# Substitutions in a nanobody against a plasmid stabilization protein

The surface this nanobody covers is part helix and part β-strand, with a mix of charged and nonpolar side chains. It belongs to the target, a plasmid stabilization protein from Hyphomicrobiales.

Target sequence: MVHRIAFHARAEAEIDELYELLRDKAGPAIAGTYVGGIYDLIDGLRMFPERGSLRQGKVPDLRIIGYRRRVSIAFVVQKDVVHILGVFYGGRDAQSLLEDRV

Starting binder: EVQLVESGGGVVQPGRSLRLSCAASGFTISDSTMHWVRQAPGKGLEWIGNIHKSGYTRYNPSLKSLVTISRDDSTNTLYLQMNSLRAEDTAIYYCAKSDTSGFSRGDVEGLDYWGKGTLVTVSS

Predicted complex (target, then binder):
Amino acid sequence: MVHRIAFHARAEAEIDELYELLRDKAGPAIAGTYVGGIYDLIDGLRMFPERGSLRQGKVPDLRIIGYRRRVSIAFVVQKDVVHILGVFYGGRDAQSLLEDRV
Amino acid sequence: EVQLVESGGGVVQPGRSLRLSCAASGFTISDSTMHWVRQAPGKGLEWIGNIHKSGYTRYNPSLKSLVTISRDDSTNTLYLQMNSLRAEDTAIYYCAKSDTSGFSRGDVEGLDYWGKGTLVTVSS
Repeated sequence: MVHRIAFHARAEAEIDELYELLRDKAGPAIAGTYVGGIYDLIDGLRMFPERGSLRQGKVPDLRIIGYRRRVSIAFVVQKDVVHILGVFYGGRDAQSLLEDRV
Repeated sequence: EVQLVESGGGVVQPGRSLRLSCAASGFTISDSTMHWVRQAPGKGLEWIGNIHKSGYTRYNPSLKSLVTISRDDSTNTLYLQMNSLRAEDTAIYYCAKSDTSGFSRGDVEGLDYWGKGTLVTVSS
């Protein structure tokens, strides 16, 4: 079954912030390729939404999938929609940031 | 103030191609994620795709082979290229931009600024 992708506004903002950080550090070409890879991974969840690790905690059915060891993508699957709740760089604890996003 | 003005619509024959334009003012389009949305007669809004400020594009999977989104930063203009047009592509086409406030889906929800739309009619 093919799912739809829906972004929480904070998740979109977090991708934008990561793009700007990487652009300042490594230039627009490297930053664009990196952010493009994040979107490719997210788009892959349309076909394979049960990827990543289920996490215990206050957000029911929370899943985390990693990108290049530096980025965690937090999502839940509800019916035919994959809800992207957050995109975190540098190994931050995602759970406490996600409680008000569901 | 943010303004979006679509153009390039009209009557086209099935199988042909058409490029729509969206002239933006009041902001720089490369600082935002820009979207295309359409509404066929008697139907709901259908998200076509977007272009992230990095230049990365995402598309509605049902339309991906038919459309291409691009922008020209020097003219502050967003484009939608449509190919192999069919009668079912008859719709009003809108460009749109979101602010970062509120909850957003990757579809039409959370798009805060919309153009007036341009009508495309695919007819023999």

Computation, not experiment, supplies every structure and decides whether a substitution helps, harms or leaves binding alone. Residues are numbered sequentially along each chain, without an antibody numbering scheme. Each candidate alters the running best binder and replaces it only if predicted binding improves.

## R105Y

Problem. In the binder's CDR3 loop, Arg105 forms a backbone-to-backbone hydrogen bond with target Phe7. What does tyrosine do here?

Solution. Predicted affinity decreases. The candidate cannot be placed reliably on the target, so contacts offer no explanation.

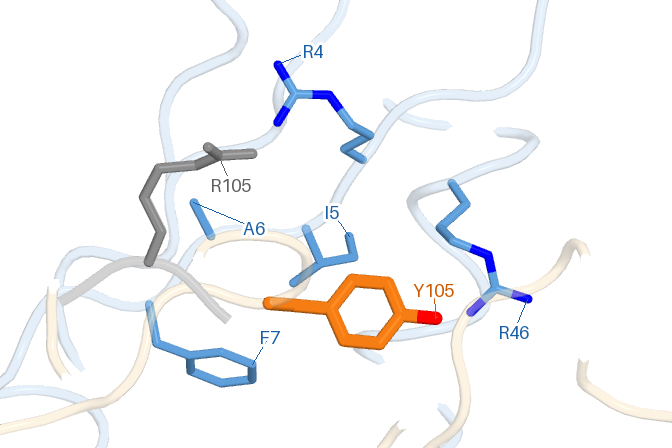
R105Y near target Arg4 to Phe7 and Arg46, with the old side chain gray, the new one orange and target residues blue. These views use one predicted model apiece and draw its polar contacts as dashes; the text goes by what most predictions agree on, which may be fewer bonds.

## R58K

Problem. Binder Arg58, in CDR2, rests against target Phe7 and Tyr39 and forms a salt bridge with Asp43. How does lysine compare?

Solution. It is predicted to impair binding severely, and no dependable pose emerges. Since the charge is preserved, arginine's reach and flat, hydrogen-bonding guanidinium group probably matter.

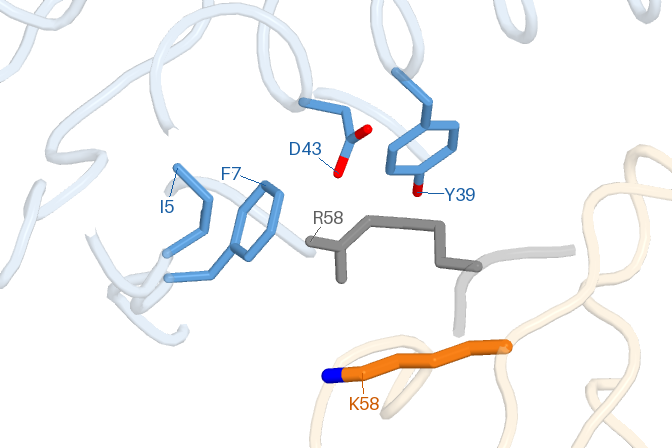
R58K beside target Ile5, Phe7, Tyr39 and Asp43.

## D107G

Problem. Binder Asp107, in CDR3, only grazes target Arg4. What follows from removing its side chain?

Solution. Predicted affinity decreases, and the binder's placement is uncertain. Attraction to target Arg4 may be lost, or glycine may loosen the loop.

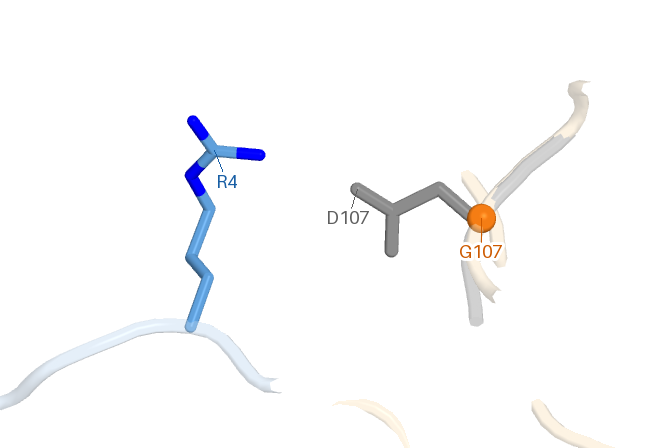
D107G beside target Arg4.

## R105D

Problem. Binder Arg105 meets target Phe7 through its backbone. What if its charge is reversed?

Solution. Predicted affinity increases, and R105D enters the running best. In a shifted pose, Asp105 lies against target Ile5, hydrogen-bonds to its backbone and forms a salt bridge with target Arg46. Binder Tyr56 gains a hydrogen bond to target Asp43, while binder Pro61 leaves target Arg46. An acid plausibly suits this basic patch better than arginine does.

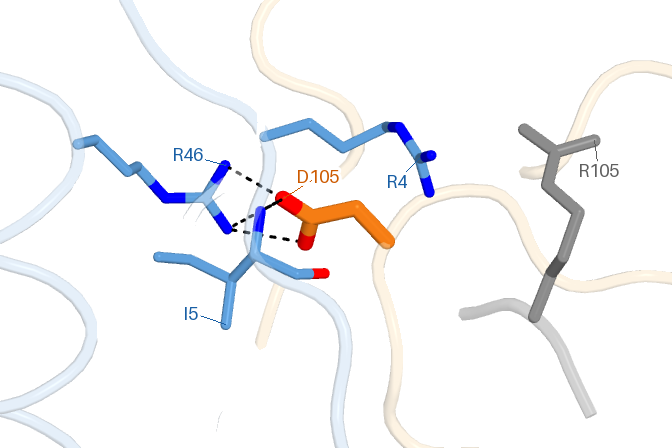
R105D with target Arg4, Ile5 and Arg46.

## K53H

Problem. Binder Lys53, in CDR2, touches target Tyr19 and pairs with the charge of Glu20. How does histidine fare?

Solution. The substitution is predicted to impair binding. No trustworthy pose is available, but histidine, shorter and mostly neutral, would probably give up the salt bridge.

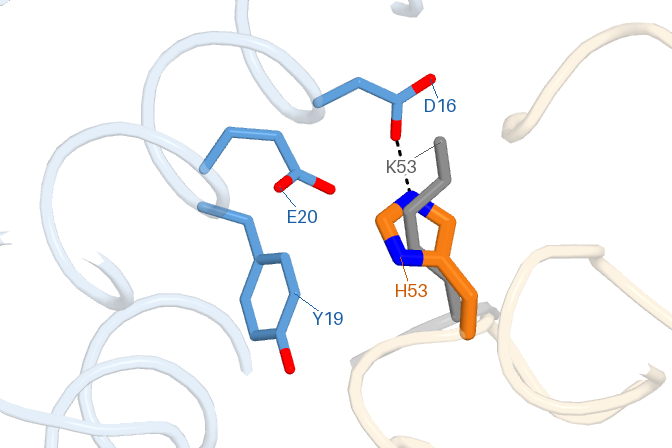
K53H near target Asp16, Tyr19 and Glu20.

## D105S

Problem. Binder Asp105 bonds to the backbone of target Ile5 and bridges to Arg46. What happens with a small, neutral serine?

Solution. Predicted affinity decreases sharply, with the pose unresolved. Serine can hydrogen-bond but cannot form a salt bridge, which suggests that the carboxylate matters in this design.

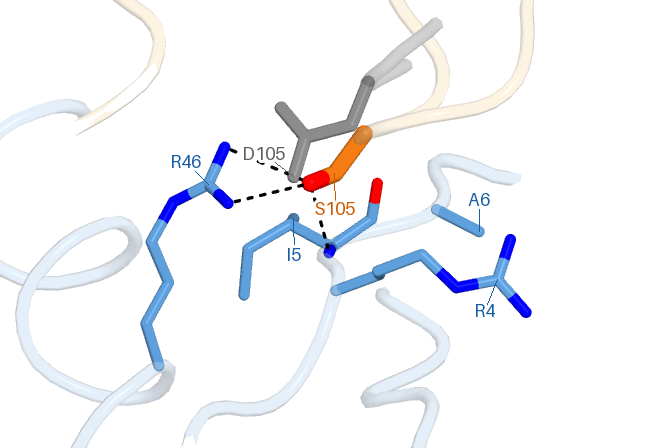
D105S with target Arg4, Ile5, Ala6 and Arg46.

## H52K

Problem. Binder His52, in CDR2, hydrogen-bonds to target Asp16 and Tyr39 and leans on the latter. What does lysine change?

Solution. Predicted affinity increases greatly, so H52K is carried forward with R105D. Lys52 stays against target Tyr39 and makes a salt bridge with target Glu12. Backbone bonding to target Phe7 is gained at binder Phe103, while binder Ser104 loses a hydrogen bond there. A long, positive side chain seems well matched to this acidic helix.

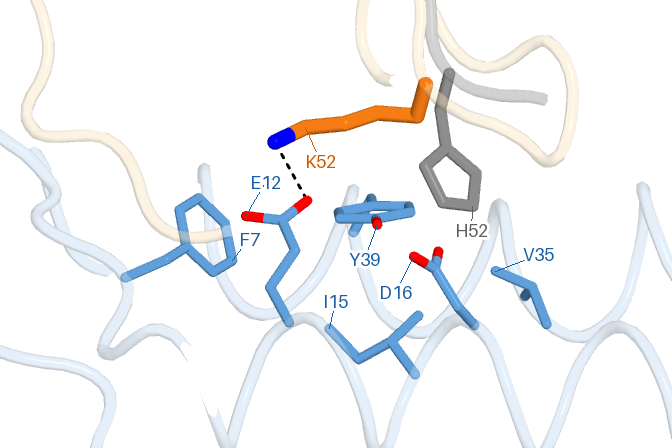
H52K among target Phe7, Glu12, Asp16 and Tyr39.

## S54T+D105A

Problem. Binder Ser54, in CDR2, contacts target Tyr19 and Val35, while binder Asp105 engages target Arg4, Ile5 and Arg46. What do threonine and alanine do together?

Solution. The pair is predicted to impair binding greatly. The pose moves: Thr54 meets target Asp16, Tyr19, Glu20 and Arg23, and Ala105 merely brushes target Ile5 and Ala6. Losing the acid is a likely cause, given D105S, but threonine's share is unknown.

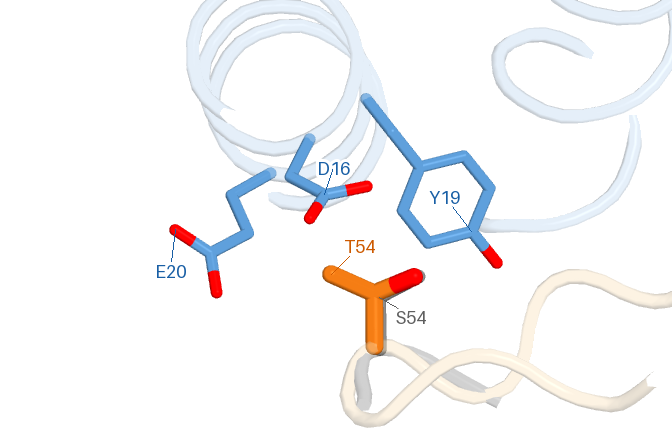
S54T near target Asp16, Tyr19 and Glu20.

## T100S+G106D

Problem. Neither Thr100 nor Gly106, in the binder's CDR3, makes lasting contact with the target. What comes of serine and aspartate here?

Solution. They are predicted to improve binding, and both join the running best. Ser100 hardly reaches target Ala9. Asp106 sits against target Arg4 and Ile5, hydrogen-bonds to the Ile5 backbone and bridges to Arg46, a role previously held by binder Asp105.

Binder Thr33 gains a hydrogen bond to target Glu12, and binder Gly102 pairs backbones with target Ala9, though binder Phe103 loses its backbone bond to target Phe7. The contacts point toward Asp106, but this candidate cannot separate the substitutions.

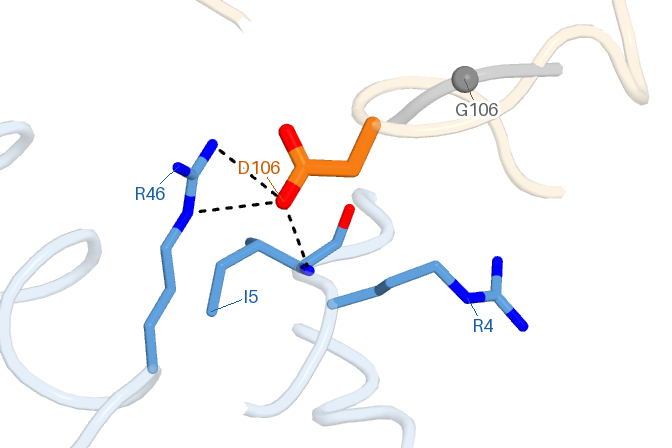
G106D with target Arg4, Ile5 and Arg46.

## Y56F

Problem. Binder Tyr56, in CDR2, covers target Gly36, Tyr39 and Asp40 and hydrogen-bonds to Asp40 and Asp43. What is the effect of deleting its hydroxyl?

Solution. Predicted affinity decreases. Phe56 contacts target Tyr19, Gly32, Val35, Gly36 and Tyr39, but this packing apparently fails to repay the lost hydrogen bonds.

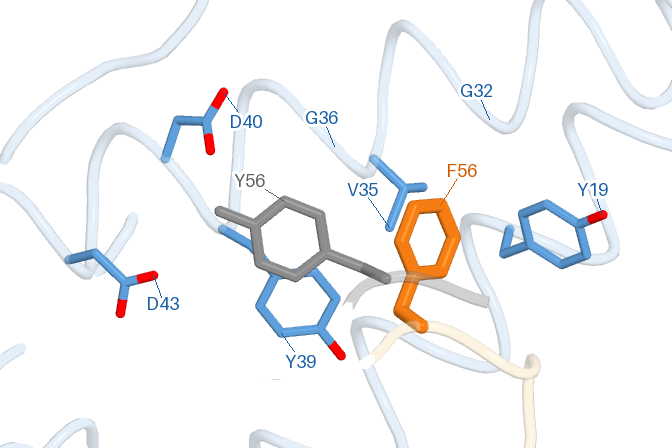
Y56F among target Tyr19, Gly36, Tyr39, Asp40 and Asp43.

## F103S

Problem. Binder Phe103, in CDR3, lies among target Ala6, Phe7, His8, His83, Leu85 and Arg101. How does serine perform?

Solution. There is a large decrease in predicted affinity. Ser103 makes only a backbone hydrogen bond to target Phe7, and binder Gly102 and Ser104 lose their backbone pairing. The ring likely both fills this patch and steadies the loop.

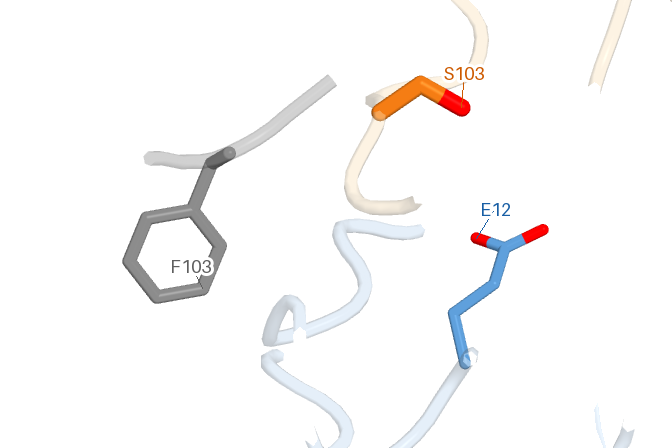
F103S shown with target Glu12.

## F103V

Problem. Binder Phe103 spans the target's strands around His8 and Leu85. What about valine, which is also hydrophobic?

Solution. Valine is predicted to impair binding markedly. It scarcely reaches target Phe7, and binder Gly102 loses its bond to target Ala9. Hydrophobicity seems insufficient without the ring's size and shape.

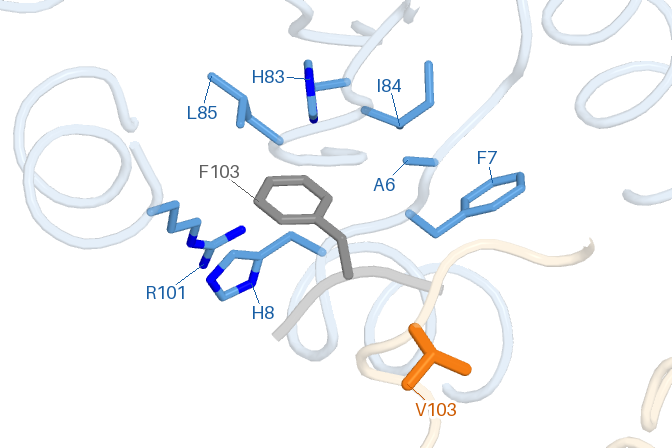
F103V among target Ala6 to His8, His83 to Leu85 and Arg101.

## S100M+S104I

Problem. In CDR3, binder Ser100 skims target Ala9, and binder Ser104 pairs backbones with target Phe7. What do larger, nonpolar side chains bring?

Solution. Predicted affinity decreases. Met100 makes only faint contact with target Ala9 and Glu12, while Ile104 keeps the backbone bond and adds packing against target Ala9. These contacts do not explain the decline.

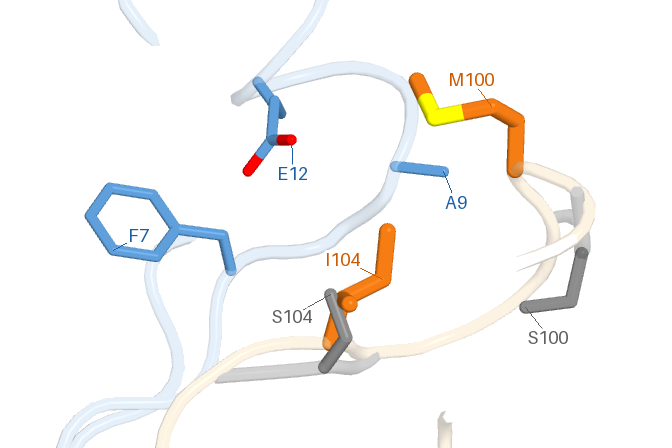
S100M+S104I near target Phe7, Ala9 and Glu12.

## Y56K+F103L

Problem. Binder Tyr56 bonds to target Asp40 and Asp43, and binder Phe103 covers the patch around target His8. How do lysine and leucine fare?

Solution. Together they are predicted to impair binding heavily, and no credible pose results. Lysine might complement the acids, but losing both rings probably costs too much packing. Neither substitution can be blamed individually.

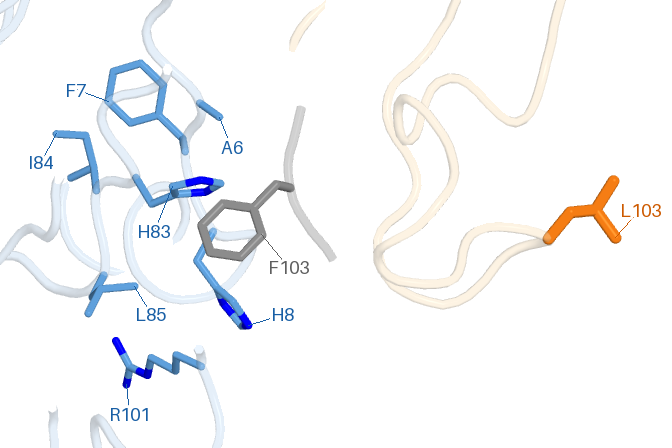
F103L, overlaid on the earlier pose, near target Phe7, His8, His83, Leu85 and Arg101.

## S54E

Problem. Binder Ser54 sits against target Tyr19. What happens when it becomes glutamate?

Solution. Predicted affinity decreases steeply. The new contacts are uncertain, but a larger, negative side chain may crowd the helix and be repelled by target Asp16 and Glu20.

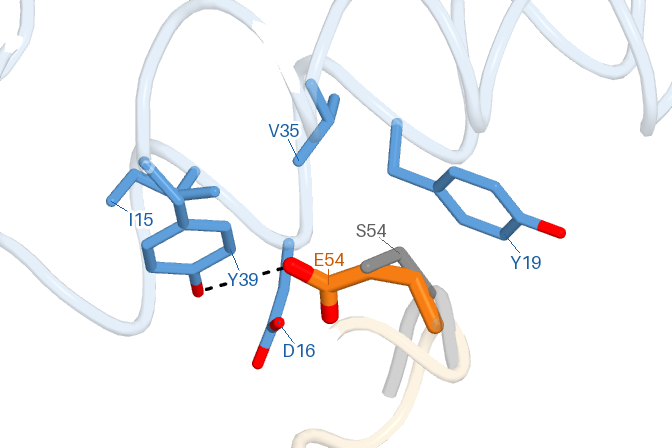
S54E near target Ile15, Asp16, Tyr19, Val35 and Tyr39.

## D106G

Problem. Binder Asp106 engages target Arg4, Ile5 and Arg46. What if glycine returns while binder Ser100 stays?

Solution. The reversion is predicted to impair binding. Gly106 has no persistent target contact, and the bonds from binder Thr33 and Gly102 to target Glu12 and Ala9 disappear. This isolates a contribution from Asp106, probably through charge pairing and loop positioning.

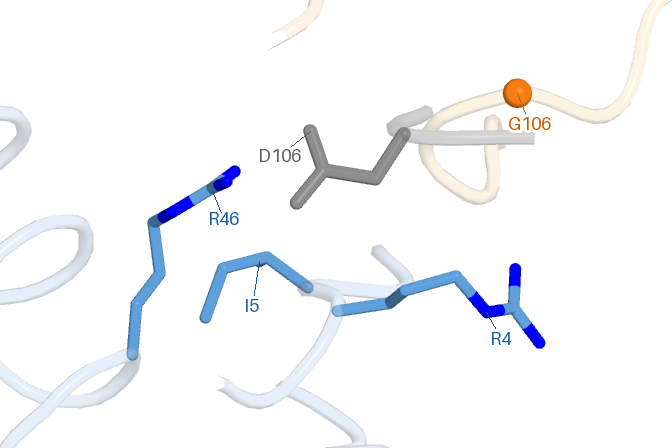
D106G with target Arg4, Ile5 and Arg46.

## F103Y+D106F

Problem. Binder Phe103 contacts the target's strands and its Arg101, while binder Asp106 bridges to target Arg46. What do tyrosine and phenylalanine do in their places?

Solution. Predicted affinity decreases greatly. Tyr103 retains only target Phe7 and His8, Phe106 touches only target Arg4, and binder Asp107 loses its salt bridge to that arginine. Reduced packing and lost charge pairs may both contribute.

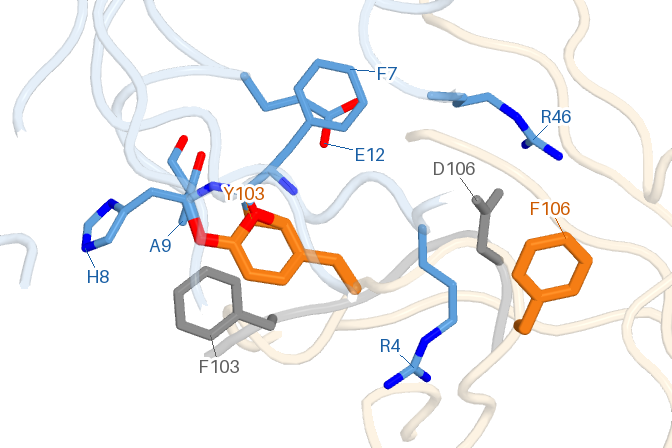
F103Y+D106F near target Arg4, Phe7, His8 and Arg46.

## S54T+S101T

Problem. Binder Ser54 contacts target Tyr19, and binder Ser101, in CDR3, just grazes target Ala9. What does an extra methyl group on each do?

Solution. The candidate is predicted to impair binding severely. Thr54 presses on target Asp16, Tyr19 and Glu20, Thr101 holds no steady contact, and binder Lys53 loses its salt bridge to target Glu20. Thr54 may displace its neighbor, which loses contacts in both candidates carrying S54T, but that substitution is never tested alone.

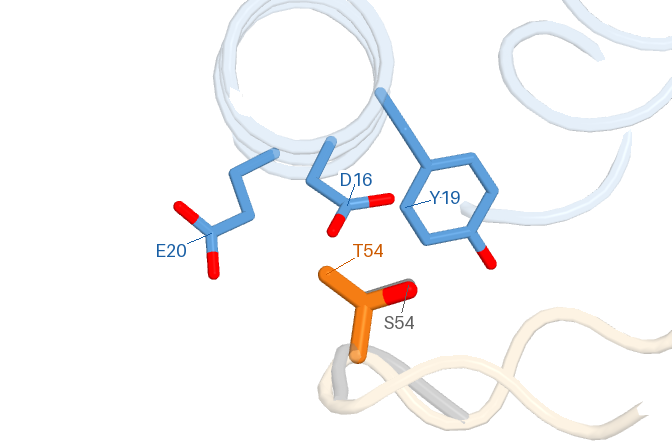
S54T beside target Asp16, Tyr19 and Glu20.

## What this target wants from a binder

The overall best design carries H52K+T100S+R105D+G106D. Its modelled interface is confident, and its predicted affinity is far above that of the starting binder.

Final binder: EVQLVESGGGVVQPGRSLRLSCAASGFTISDSTMHWVRQAPGKGLEWIGNIKKSGYTRYNPSLKSLVTISRDDSTNTLYLQMNSLRAEDTAIYYCAKSDSSGFSDDDVEGLDYWGKGTLVTVSS

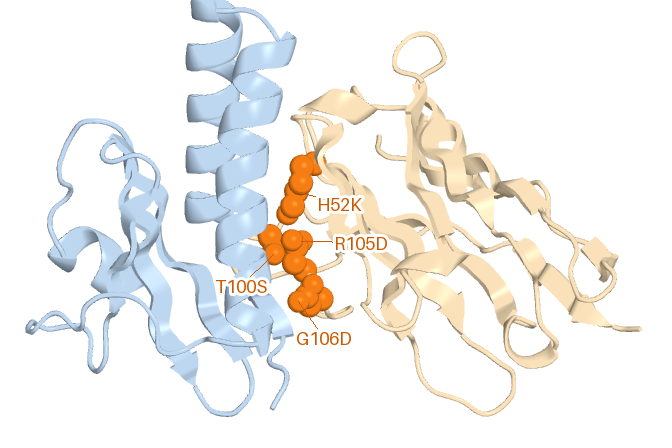
The final complex, with the target pale blue, the binder pale orange and side chains that differ from the start as orange spheres.

Against the target's acidic helices, the predictions favor positive charges and hydrogen-bond donors in CDR2. Binder Lys52, Lys53 and Arg58 pair with target Glu12, Glu20 and Asp43, respectively, and binder Tyr56 offers its hydroxyl to target Asp40 and Asp43. Small, neutral serine is the best residue tried at binder position 54.

Along the strands, they favor phenylalanine at binder position 103, flanked by Gly102 and Ser104, whose backbones pair with target Ala9 and Phe7. They also favor acids at binder positions 105 to 107. Asp106 and Asp107 bridge to target Arg46 and Arg4, respectively. The evidence for binder Asp105 predates Asp106, and it ends up near the like charge of target Glu12.

The predictions argue against shrinking binder Phe103, swapping Arg58 for lysine, weakening the charge of Lys53, removing the Tyr56 hydroxyl, placing glutamate at position 54 or stripping the acids from CDR3.